# Minibinder contacts on a cyanobacterial putative endonuclease

The covered surface lay near the target's C-terminus, where short strands led into a long loop of mixed hydrophobic and polar residues. The target was a putative restriction endonuclease domain-containing protein from Cyanophyceae, and the binder was an 86-residue helical miniprotein. All structures and binding outcomes here were computed, and none was measured in an assay.

Target sequence: MIQARPRFLSFTEYLNYDDGTEQLYELFNGELILVPPESGRNVRIATFLLLKFAAAVGYARVRGQGLELEVQGEPRNRYPDLTILQDEHILQLEQRNTLRLFMSPPLLVVEVVSPGELQWERDYIAKRRQYQDRGIPEYWIIDPQTKKVTICCLINNIYQAQEFTRTETLLSALFADLSLTVAEILDA

Starting binder: DDEIEAVARKQAKKNFSLGSKKAYKKFLKIAKKRASKKDKKAKKLMKKLEKAIEDYSDDGGDDVEKLVVAILKIQLQIMKALAAQR

Here is the predicted structure of the unmutated complex.
């Protein structure tokens, strides 16, 4: 028997939903949208960065794709490829790995771009807008297709962006002690 | 500049990643390579960053905020100069 997926009037109502699966869902206009698996290359890049950040800030503050990030707009939530938390989040997320809007924003979100025009627009426009509005100090867009890394820095509530290519070393104010080149990230 | 200092204070309070003095000297070296040699504001900011790094202790202290402010200012100046070239 096939049943329609539920609709939710609020994010809180959605959070109480359990269909017994390990699936990740985005809540879009009251409907659940399944999040597809990432490519192996994108996962490898995210894993490389996870290890670098864990060495820099400690593994307890680093989350992979399993962190649910509540955002304004639609969808109401995202699952960034990598998230760097504040210390206070460690205890706040003990029971559920969902960073709610009433909590402080994470320090950094990283997205690795999948091929396609819709995916490009999602990472460069839709997510960029949502993470800006969420107050996230830095947003990194890792783009294997155009061979670029874009670092967005939040200044006066607006992202200002800088692009890096080829063998350039990233310049990150928030993680100034971390030295990474575009080539290292893309060839990970 | 007041906006930059407000952001820097928030970042310092949120357990800004504390690296070694050597790591920040490398950041300065990279910033110098990326900045235009004709950018006088960037040169001034790099001298301030160099001083902040010299005064920095990796066990924390009052100088962390000064370091974060200096880092943020030089990054923004480099970004402004790149935008002006378009």
């Amino acid at each position: 028997m096939i049943q329609a997926r539920p609709r939710f009037l609020s994010f809180t109502e959605y959070l109480n939903y359990d269909d017994g699966t390990e699936q990740l869902y985005e809540l879009f206009n009251g409907e659940l949208i399944l999040v597809p698996p990432e490519s192996g290359r994108n996962v490898r890049i995210a894993t490389f960065l996870l290890l670098k950040f864990a060495a820099a800030v400690g593994y307890a503050r680093v989350r992979g794709q399993g962190l649910e990030l509540e955002v304004q707009g639609e969808p109401r939530n995202r699952y960034p490829d990598l998230t760097i938390l504040q210390d206070e989040h460690i205890l706040q997320l003990e029971q559920r790995n969902t960073l709610r809007l009433f909590m402080s924003p994470p320090l950094l979100v990283v997205e690795v771009v999948s091929p396609g025009e819709l995916q490009w627009e999602r990472d460069y426009i839709a997510k960029r807008r949502q993470y800006q509005d969420r107050g996230i100090p830095e947003y990194w867009i890792i783009d294997p297709q155009t061979k670029k890394v874009t670092i967005c820095c939040l200044i006066n509530n607006i992202y200002q962006a800088q692009e890096f290519t080829r063998t350039e070393t990233l310049l990150s104010a928030l993680f100034a002690d971390l030295s990474l080149t575009v080539a290292e990230i893309l060839d990970a | 500049d007041d906006e930059i200092e407000a952001v820097a204070r928030k970042q310092a309070k949120k357990n800004f990643s504390l690296g070694s003095k050597k790591a920040y000297k490398k950041f300065l070296k990279i910033a110098k390579k990326r900045a235009s040699k004709k950018d006088k504001k960037a040169k001034k900011l790099m001298k301030k960053l160099e001083k902040a790094i010299e005064d920095y202790s990796d066990d924390g202290g009052d100088d962390v905020e000064k370091l974060v402010v200096a880092i943020l200012k030089i990054q923004l100046q480099i970004m402004k100069a790149l935008a002006a070239q378009r």

Every substitution was in the binder, and each design was compared with the parent, the best design up to that point.

## Helix 2 and the neighboring loop

The substitution p.Ile30Leu was predicted to leave the stability of the complex about unchanged. In helix 2, Ile30 had rested on target Thr169 and Leu171, whereas leucine reached only Thr169. Binder Lys14 gained a hydrogen bond to target Gln86, but the starting design remained the parent.

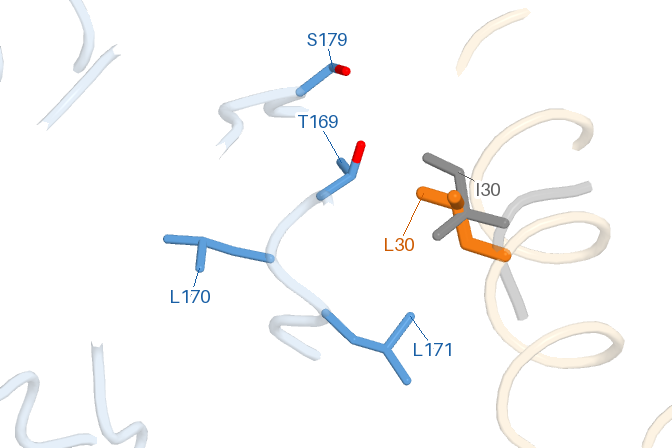
The p.Ile30Leu site near target Thr169 and Leu171, with the old side chain gray, the new one orange and target residues blue. In every panel, a dashed line is a polar contact in that particular model; only those that persist from model to model count as bonds in the text.

Together, p.Ser17Ile, p.Ala23Phe and p.Phe27Asp were predicted to destabilize the complex severely. Loop residue Ser17 had only grazed the target, while Ala23 had met target Asp177 and Phe27 had covered Leu171 and Ala176. No reliable binding arrangement emerged. A carboxylate would suit that nonpolar patch poorly, although the three effects could not be separated.

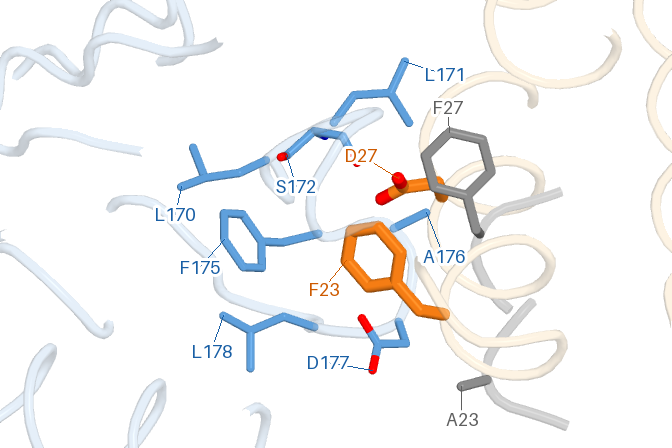
The p.Ala23Phe and p.Phe27Asp variant overlaid on the earlier pose, near target Leu171, Ala176 and Asp177.

A large predicted destabilization followed p.Asn15Glu, p.Ser17Gly and p.Ile30Met. The two loop residues had made only glancing contact, with Asn15 near target Arg61 and Asp87. Glycine may have loosened the loop, but the binder's placement was too uncertain to establish a cause.

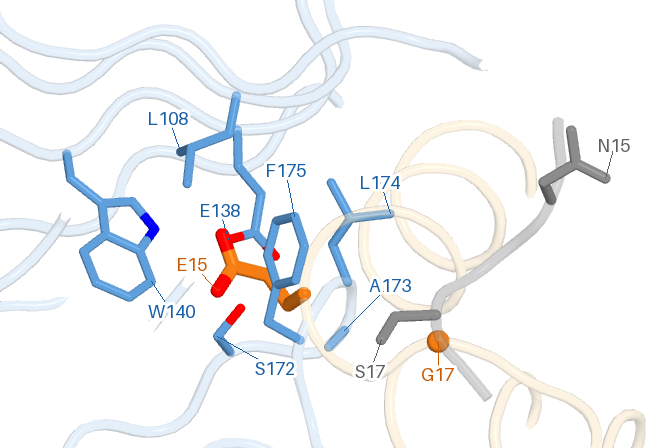
The p.Asn15Glu and p.Ser17Gly variant overlaid on the earlier pose, near target Glu138, Ala173 and Leu174.

Combining p.Phe27Val, p.Arg34Glu and p.Leu76Asn was predicted to destabilize the complex greatly, leaving no trustworthy pose. Binder Arg34 had hydrogen-bonded to target Gln162 and the Glu163 backbone, and formed a salt bridge with Glu168. Charge reversal could have brought repulsion, while the other substitutions reduced the hydrophobic surface facing target Leu171 and Ile155.

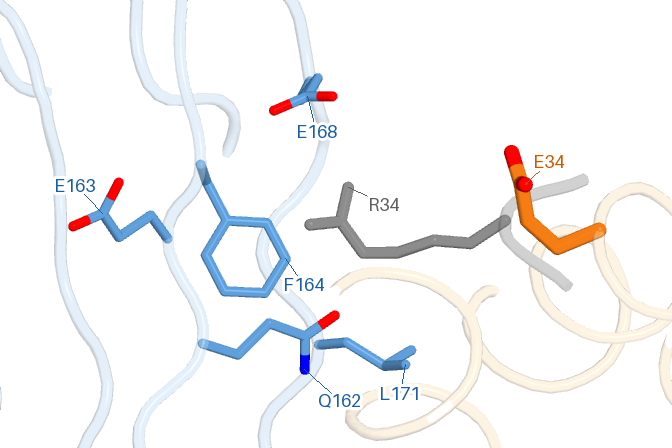
The p.Arg34Glu variant overlaid on the earlier pose, near target Gln162, Glu163 and Glu168.

## Helix 1 and the central interface

With p.Gln11Tyr, predicted stability stayed about level. In helix 1, glutamine had touched target Leu174, and tyrosine lay against Pro137 instead. This apparently even exchange was not retained.

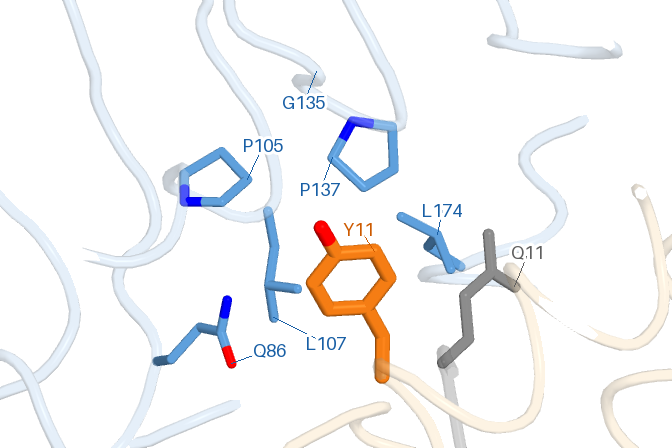
The p.Gln11Tyr site near target Pro137 and Leu174.

On its own, p.Phe27Leu was predicted to destabilize the complex. Phenylalanine had spanned target Leu171 and Ala176, and with leucine the binder could not be placed reliably. Hydrophobicity alone seemed insufficient here, suggesting that the ring's size or shape mattered.

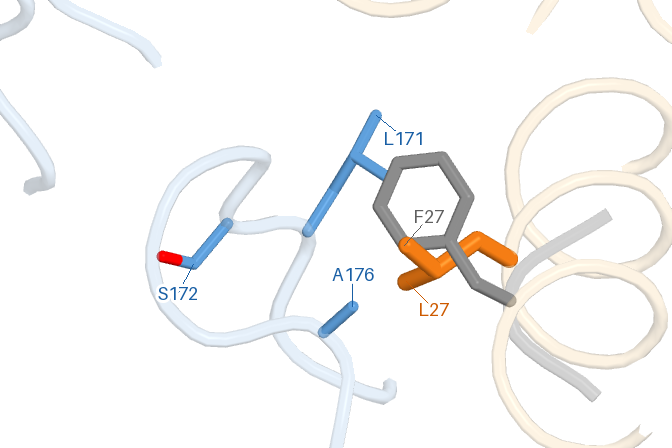
The p.Phe27Leu site near target Leu171, Ser172 and Ala176.

The design carrying p.Gln11Tyr, p.Lys14Tyr and p.Met79Ile was predicted to stabilize the complex substantially and became the parent. Tyr11 now contacted target Pro137, Ala173 and Leu174. Where Lys14 had brushed target Gln86, Tyr14 lay against Gln86, Leu107 and Pro137, with a backbone hydrogen bond to Arg61. In helix 4, Ile79 kept methionine's contacts with target Gln160 and Gln162 but lost Ala161. The rings plausibly buried more nonpolar surface, though this design could not apportion credit.

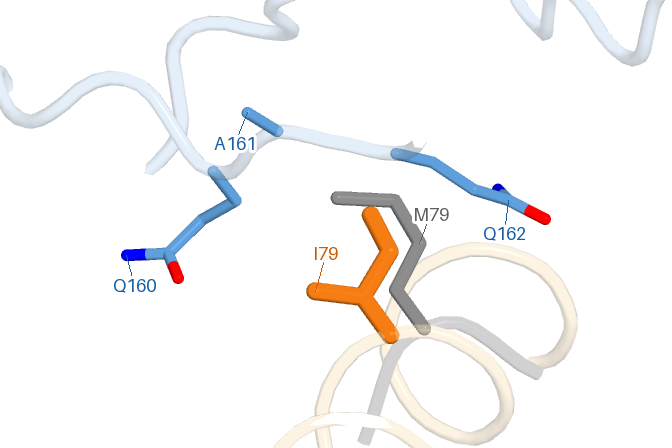
The p.Met79Ile site near target Gln160, Ala161 and Gln162.

The reversion p.Tyr14Lys was predicted to destabilize the new complex. Lysine formed a salt bridge with target Glu88 but gave up tyrosine's packing and the bond to Arg61. This isolated a contribution from Tyr14, whose contacts appeared more valuable than the charge pair.

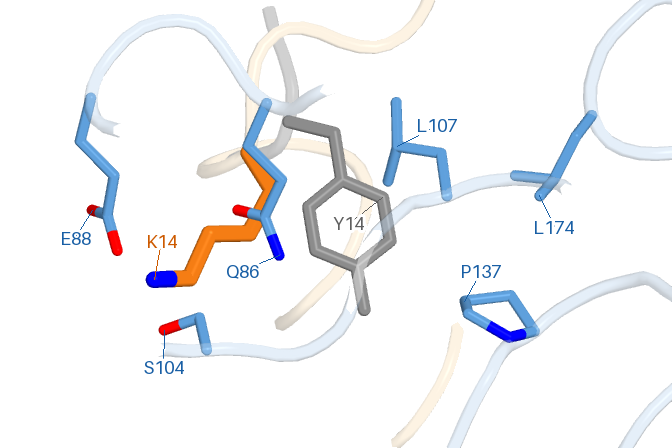
The p.Tyr14Lys site near target Gln86, Glu88, Leu107 and Pro137.

For p.Tyr11Leu, p.Val69Ile and p.Ile79Asn together, the prediction was a strongly destabilized complex. Leu11 kept target Pro137 but lost Ala173 and Leu174, and position 69 had no persistent target contact with either side chain. Asn79 hydrogen-bonded to the target Ala161 backbone and lost Gln160. The new bond probably failed to offset the reduced packing.

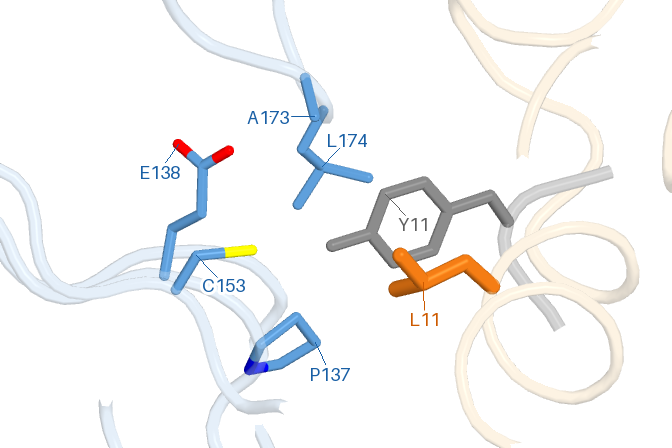
The p.Tyr11Leu site near target Pro137, Ala173 and Leu174.

Introducing p.Phe27Leu, p.Leu76Ile and p.Leu82Met was predicted to destabilize the complex sharply. Leu27 still met target Leu171 and Ala176, position 76 shifted from target Gln160 to Ile155, and Met82 largely withdrew from Gln162. These modest contact changes did not explain so large a loss, although Leu27 had already fared poorly alone.

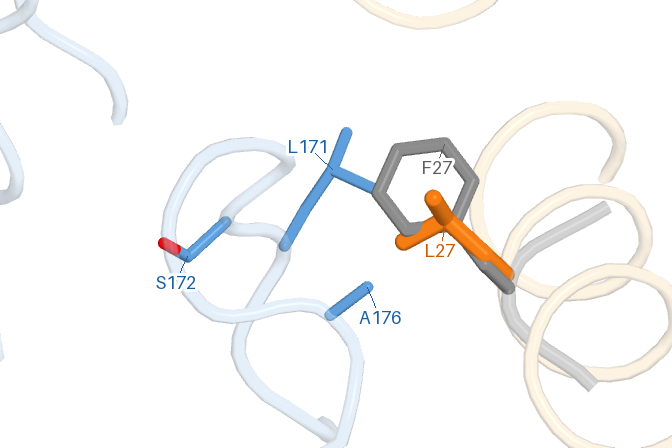
The p.Phe27Leu site near target Leu171, Ser172 and Ala176.

The pair p.Tyr11Ala and p.Ile30Leu was predicted to destabilize the complex. Alanine surrendered the ring's contacts with target Pro137 and Ala173 and scarcely reached Leu174, while Leu30 lost target Leu171. Binder Tyr14 also left target Leu107, hinting that the two tyrosines supported one another.

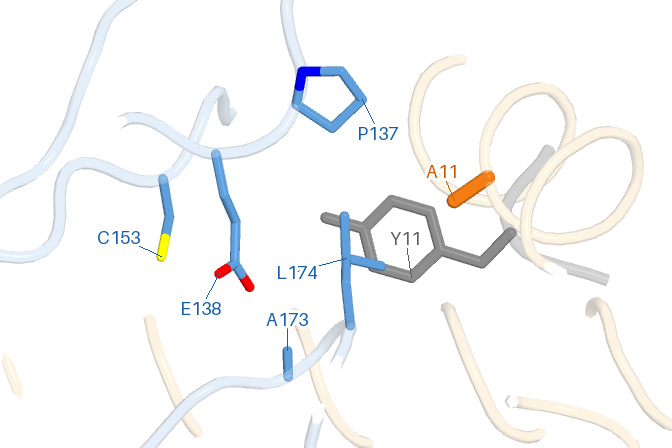
The p.Tyr11Ala site near target Pro137, Ala173 and Leu174.

## The binder loop and helices 2 and 4

Predicted stability was essentially unaffected by p.Phe16Met, which was not kept. In the binder loop, phenylalanine had touched target Leu107 and Leu174, and methionine retained only Leu174. The ring therefore seemed to contribute little there.

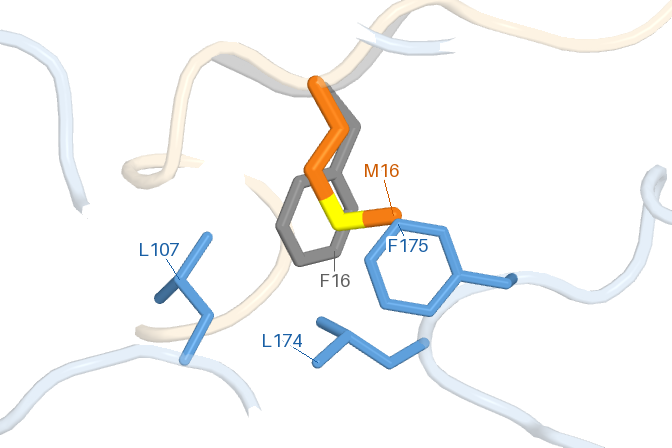
The p.Phe16Met site near target Leu107, Leu174 and Phe175.

Pairing p.Ile4Val with p.Ile71Glu was predicted to destabilize the complex markedly. Val4 lost only a marginal contact with target Ile155. Ile71 had packed against target Ala173 and Ala176, whereas glutamate brought negative charge close to Asp177. Repulsion and lost packing were the likelier causes, though neither substitution was tried alone.

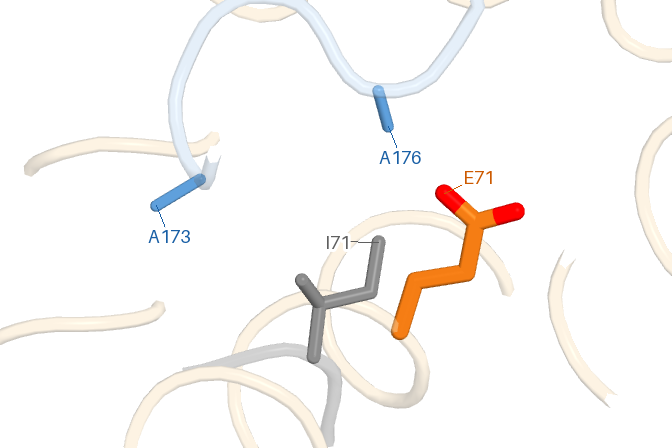
The p.Ile71Glu site near target Ala173 and Ala176.

Applied alone to the parent with both tyrosines, p.Ile30Leu was predicted to stabilize the complex and was carried forward. Leucine preserved isoleucine's contacts with target Thr169 and Leu171. Binder Lys26 gained a salt bridge with target Asp177 and Phe27 reached Ala173, although some other contacts lapsed. Since this substitution had been neutral in the starting design, its benefit seemed to depend on how helix 2 sat. The result also implicated Ala11 in the earlier loss with p.Tyr11Ala and p.Ile30Leu.

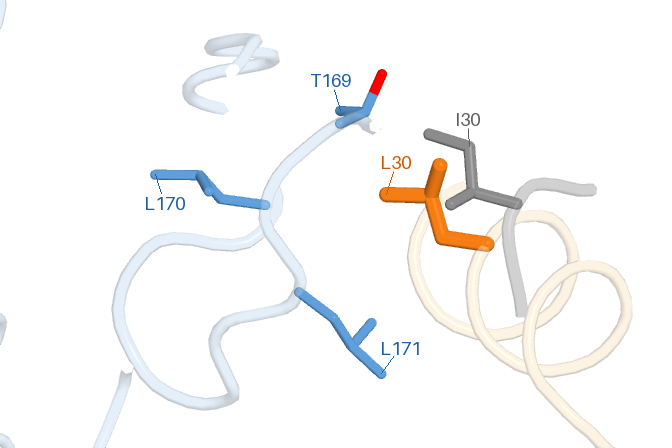
The p.Ile30Leu site near target Thr169, Leu170 and Leu171.

Adding p.Phe16Ile and p.Gln75Met was predicted to stabilize the complex, and this design became the parent. Neither original residue had held a steady target contact in the preceding model. Ile16 nestled among target Val57, Leu107, Leu174 and Phe175, and Met75 lay against Ala173. A compact, branched side chain may have fitted that hydrophobic cluster better than phenylalanine or methionine, but the gain belonged to the pair.

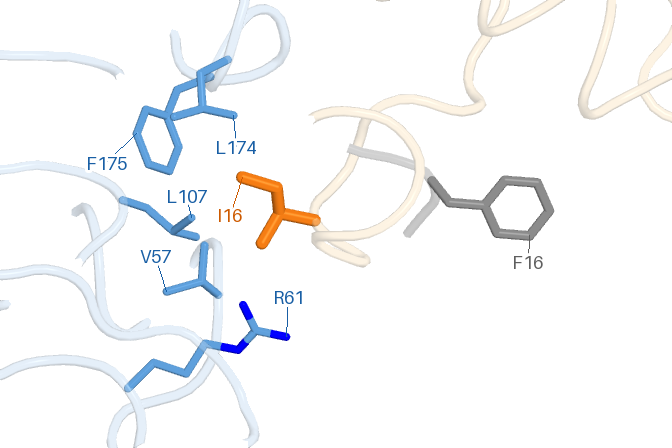
The p.Phe16Ile site near target Val57, Leu107, Leu174 and Phe175, with the old binder overlaid on the new pose.

## The margins of the interface

With p.Asn15Phe and p.Leu82Trp, the complex was predicted to be greatly destabilized. Asn15 had merely skimmed target Arg61, while Phe15 contacted Leu107 and Leu174. Trp82 kept target Gln162 and added Leu171. However, binder Ile16 lost target Val57 and Phe175, and Ile79 lost Ala173, suggesting that the added bulk displaced better-fitting neighbors.

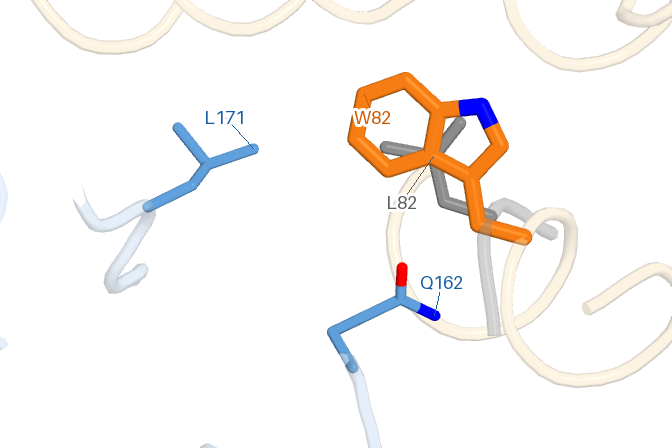
The p.Leu82Trp site near target Gln162 and Leu171.

The substitution p.Glu3Thr made no appreciable difference to predicted stability and was not adopted. At the start of helix 1, threonine retained the contact with target Asn156 and added a hydrogen bond. Such a peripheral bond may simply have replaced one with water.

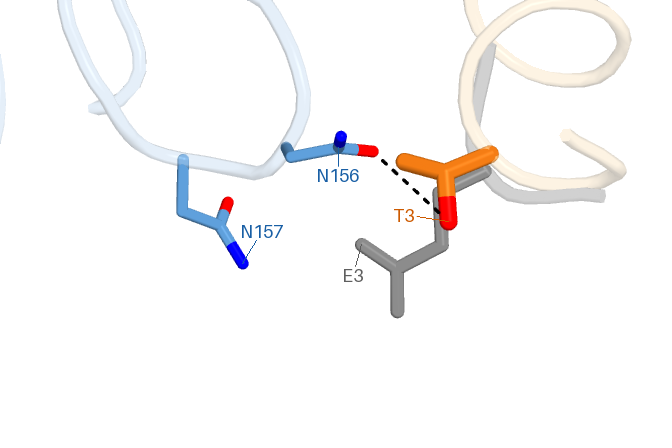
The p.Glu3Thr site near target Asn156 and Asn157.

Under p.Ile4Phe, predicted stability held roughly steady, so the parent stayed. Both side chains rested on target Ile155, but with the ring present, binder Leu76 lost that contact. The larger residue seemed only to redistribute packing.

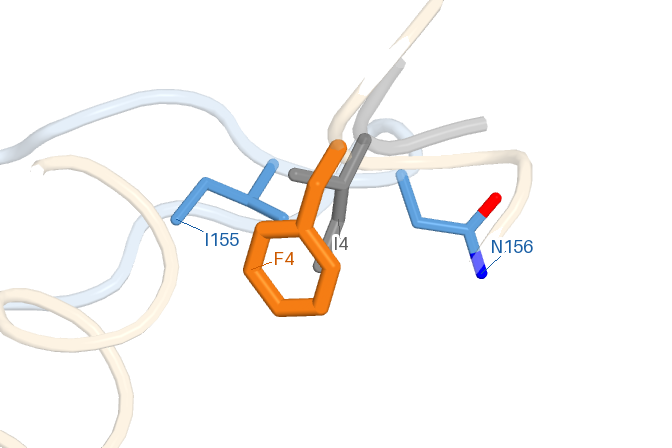
The p.Ile4Phe site near target Ile155 and Asn156.

## The interface as a whole

The best design carried p.Gln11Tyr, p.Lys14Tyr, p.Phe16Ile, p.Ile30Leu, p.Gln75Met and p.Met79Ile. It was predicted to form a far more stable complex than the starting binder, with a confidently modelled interface.

Final binder: DDEIEAVARKYAKYNISLGSKKAYKKFLKLAKKRASKKDKKAKKLMKKLEKAIEDYSDDGGDDVEKLVVAILKIMLQIIKALAAQR

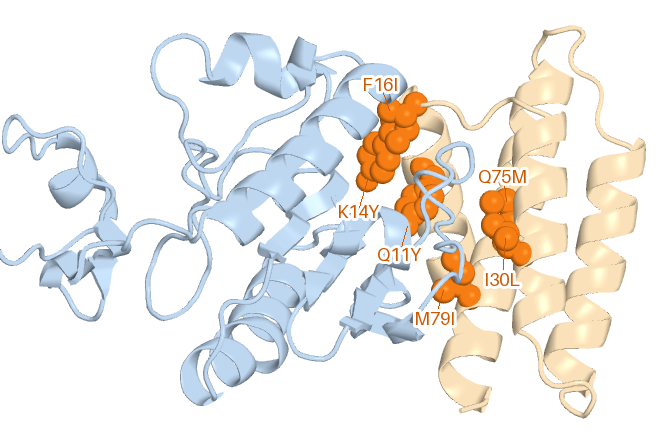
The final complex, with the target pale blue, the binder pale orange and side chains differing from the start as orange spheres.

The predictions favored close hydrophobic coverage of the target's Leu171 to Phe175 loop and the adjoining Leu107 and Pro137. On the binder, this meant tyrosine at 14, supported by tyrosine at 11, and phenylalanine at 27 over target Leu171. Leucine at 30 helped once the tyrosines and Ile79 were present. Ile16, Met75 and Ile79 supplied further nonpolar packing, although each was favored only within a combination. Arg34 maintained the polar links to target Gln162, Glu163 and Glu168.

The predictions disfavored replacing the rings at binder positions 11, 14 and 27 with the nonaromatic residues tried. Designs with acids at 27, 34 or 71, asparagine at 76 or 79, or bulky rings at both 15 and 82 also fared poorly, always as combined substitutions. Changes at positions 3 and 4 offered no predicted gain, and a new hydrogen bond or salt bridge did not appear to compensate for lost packing.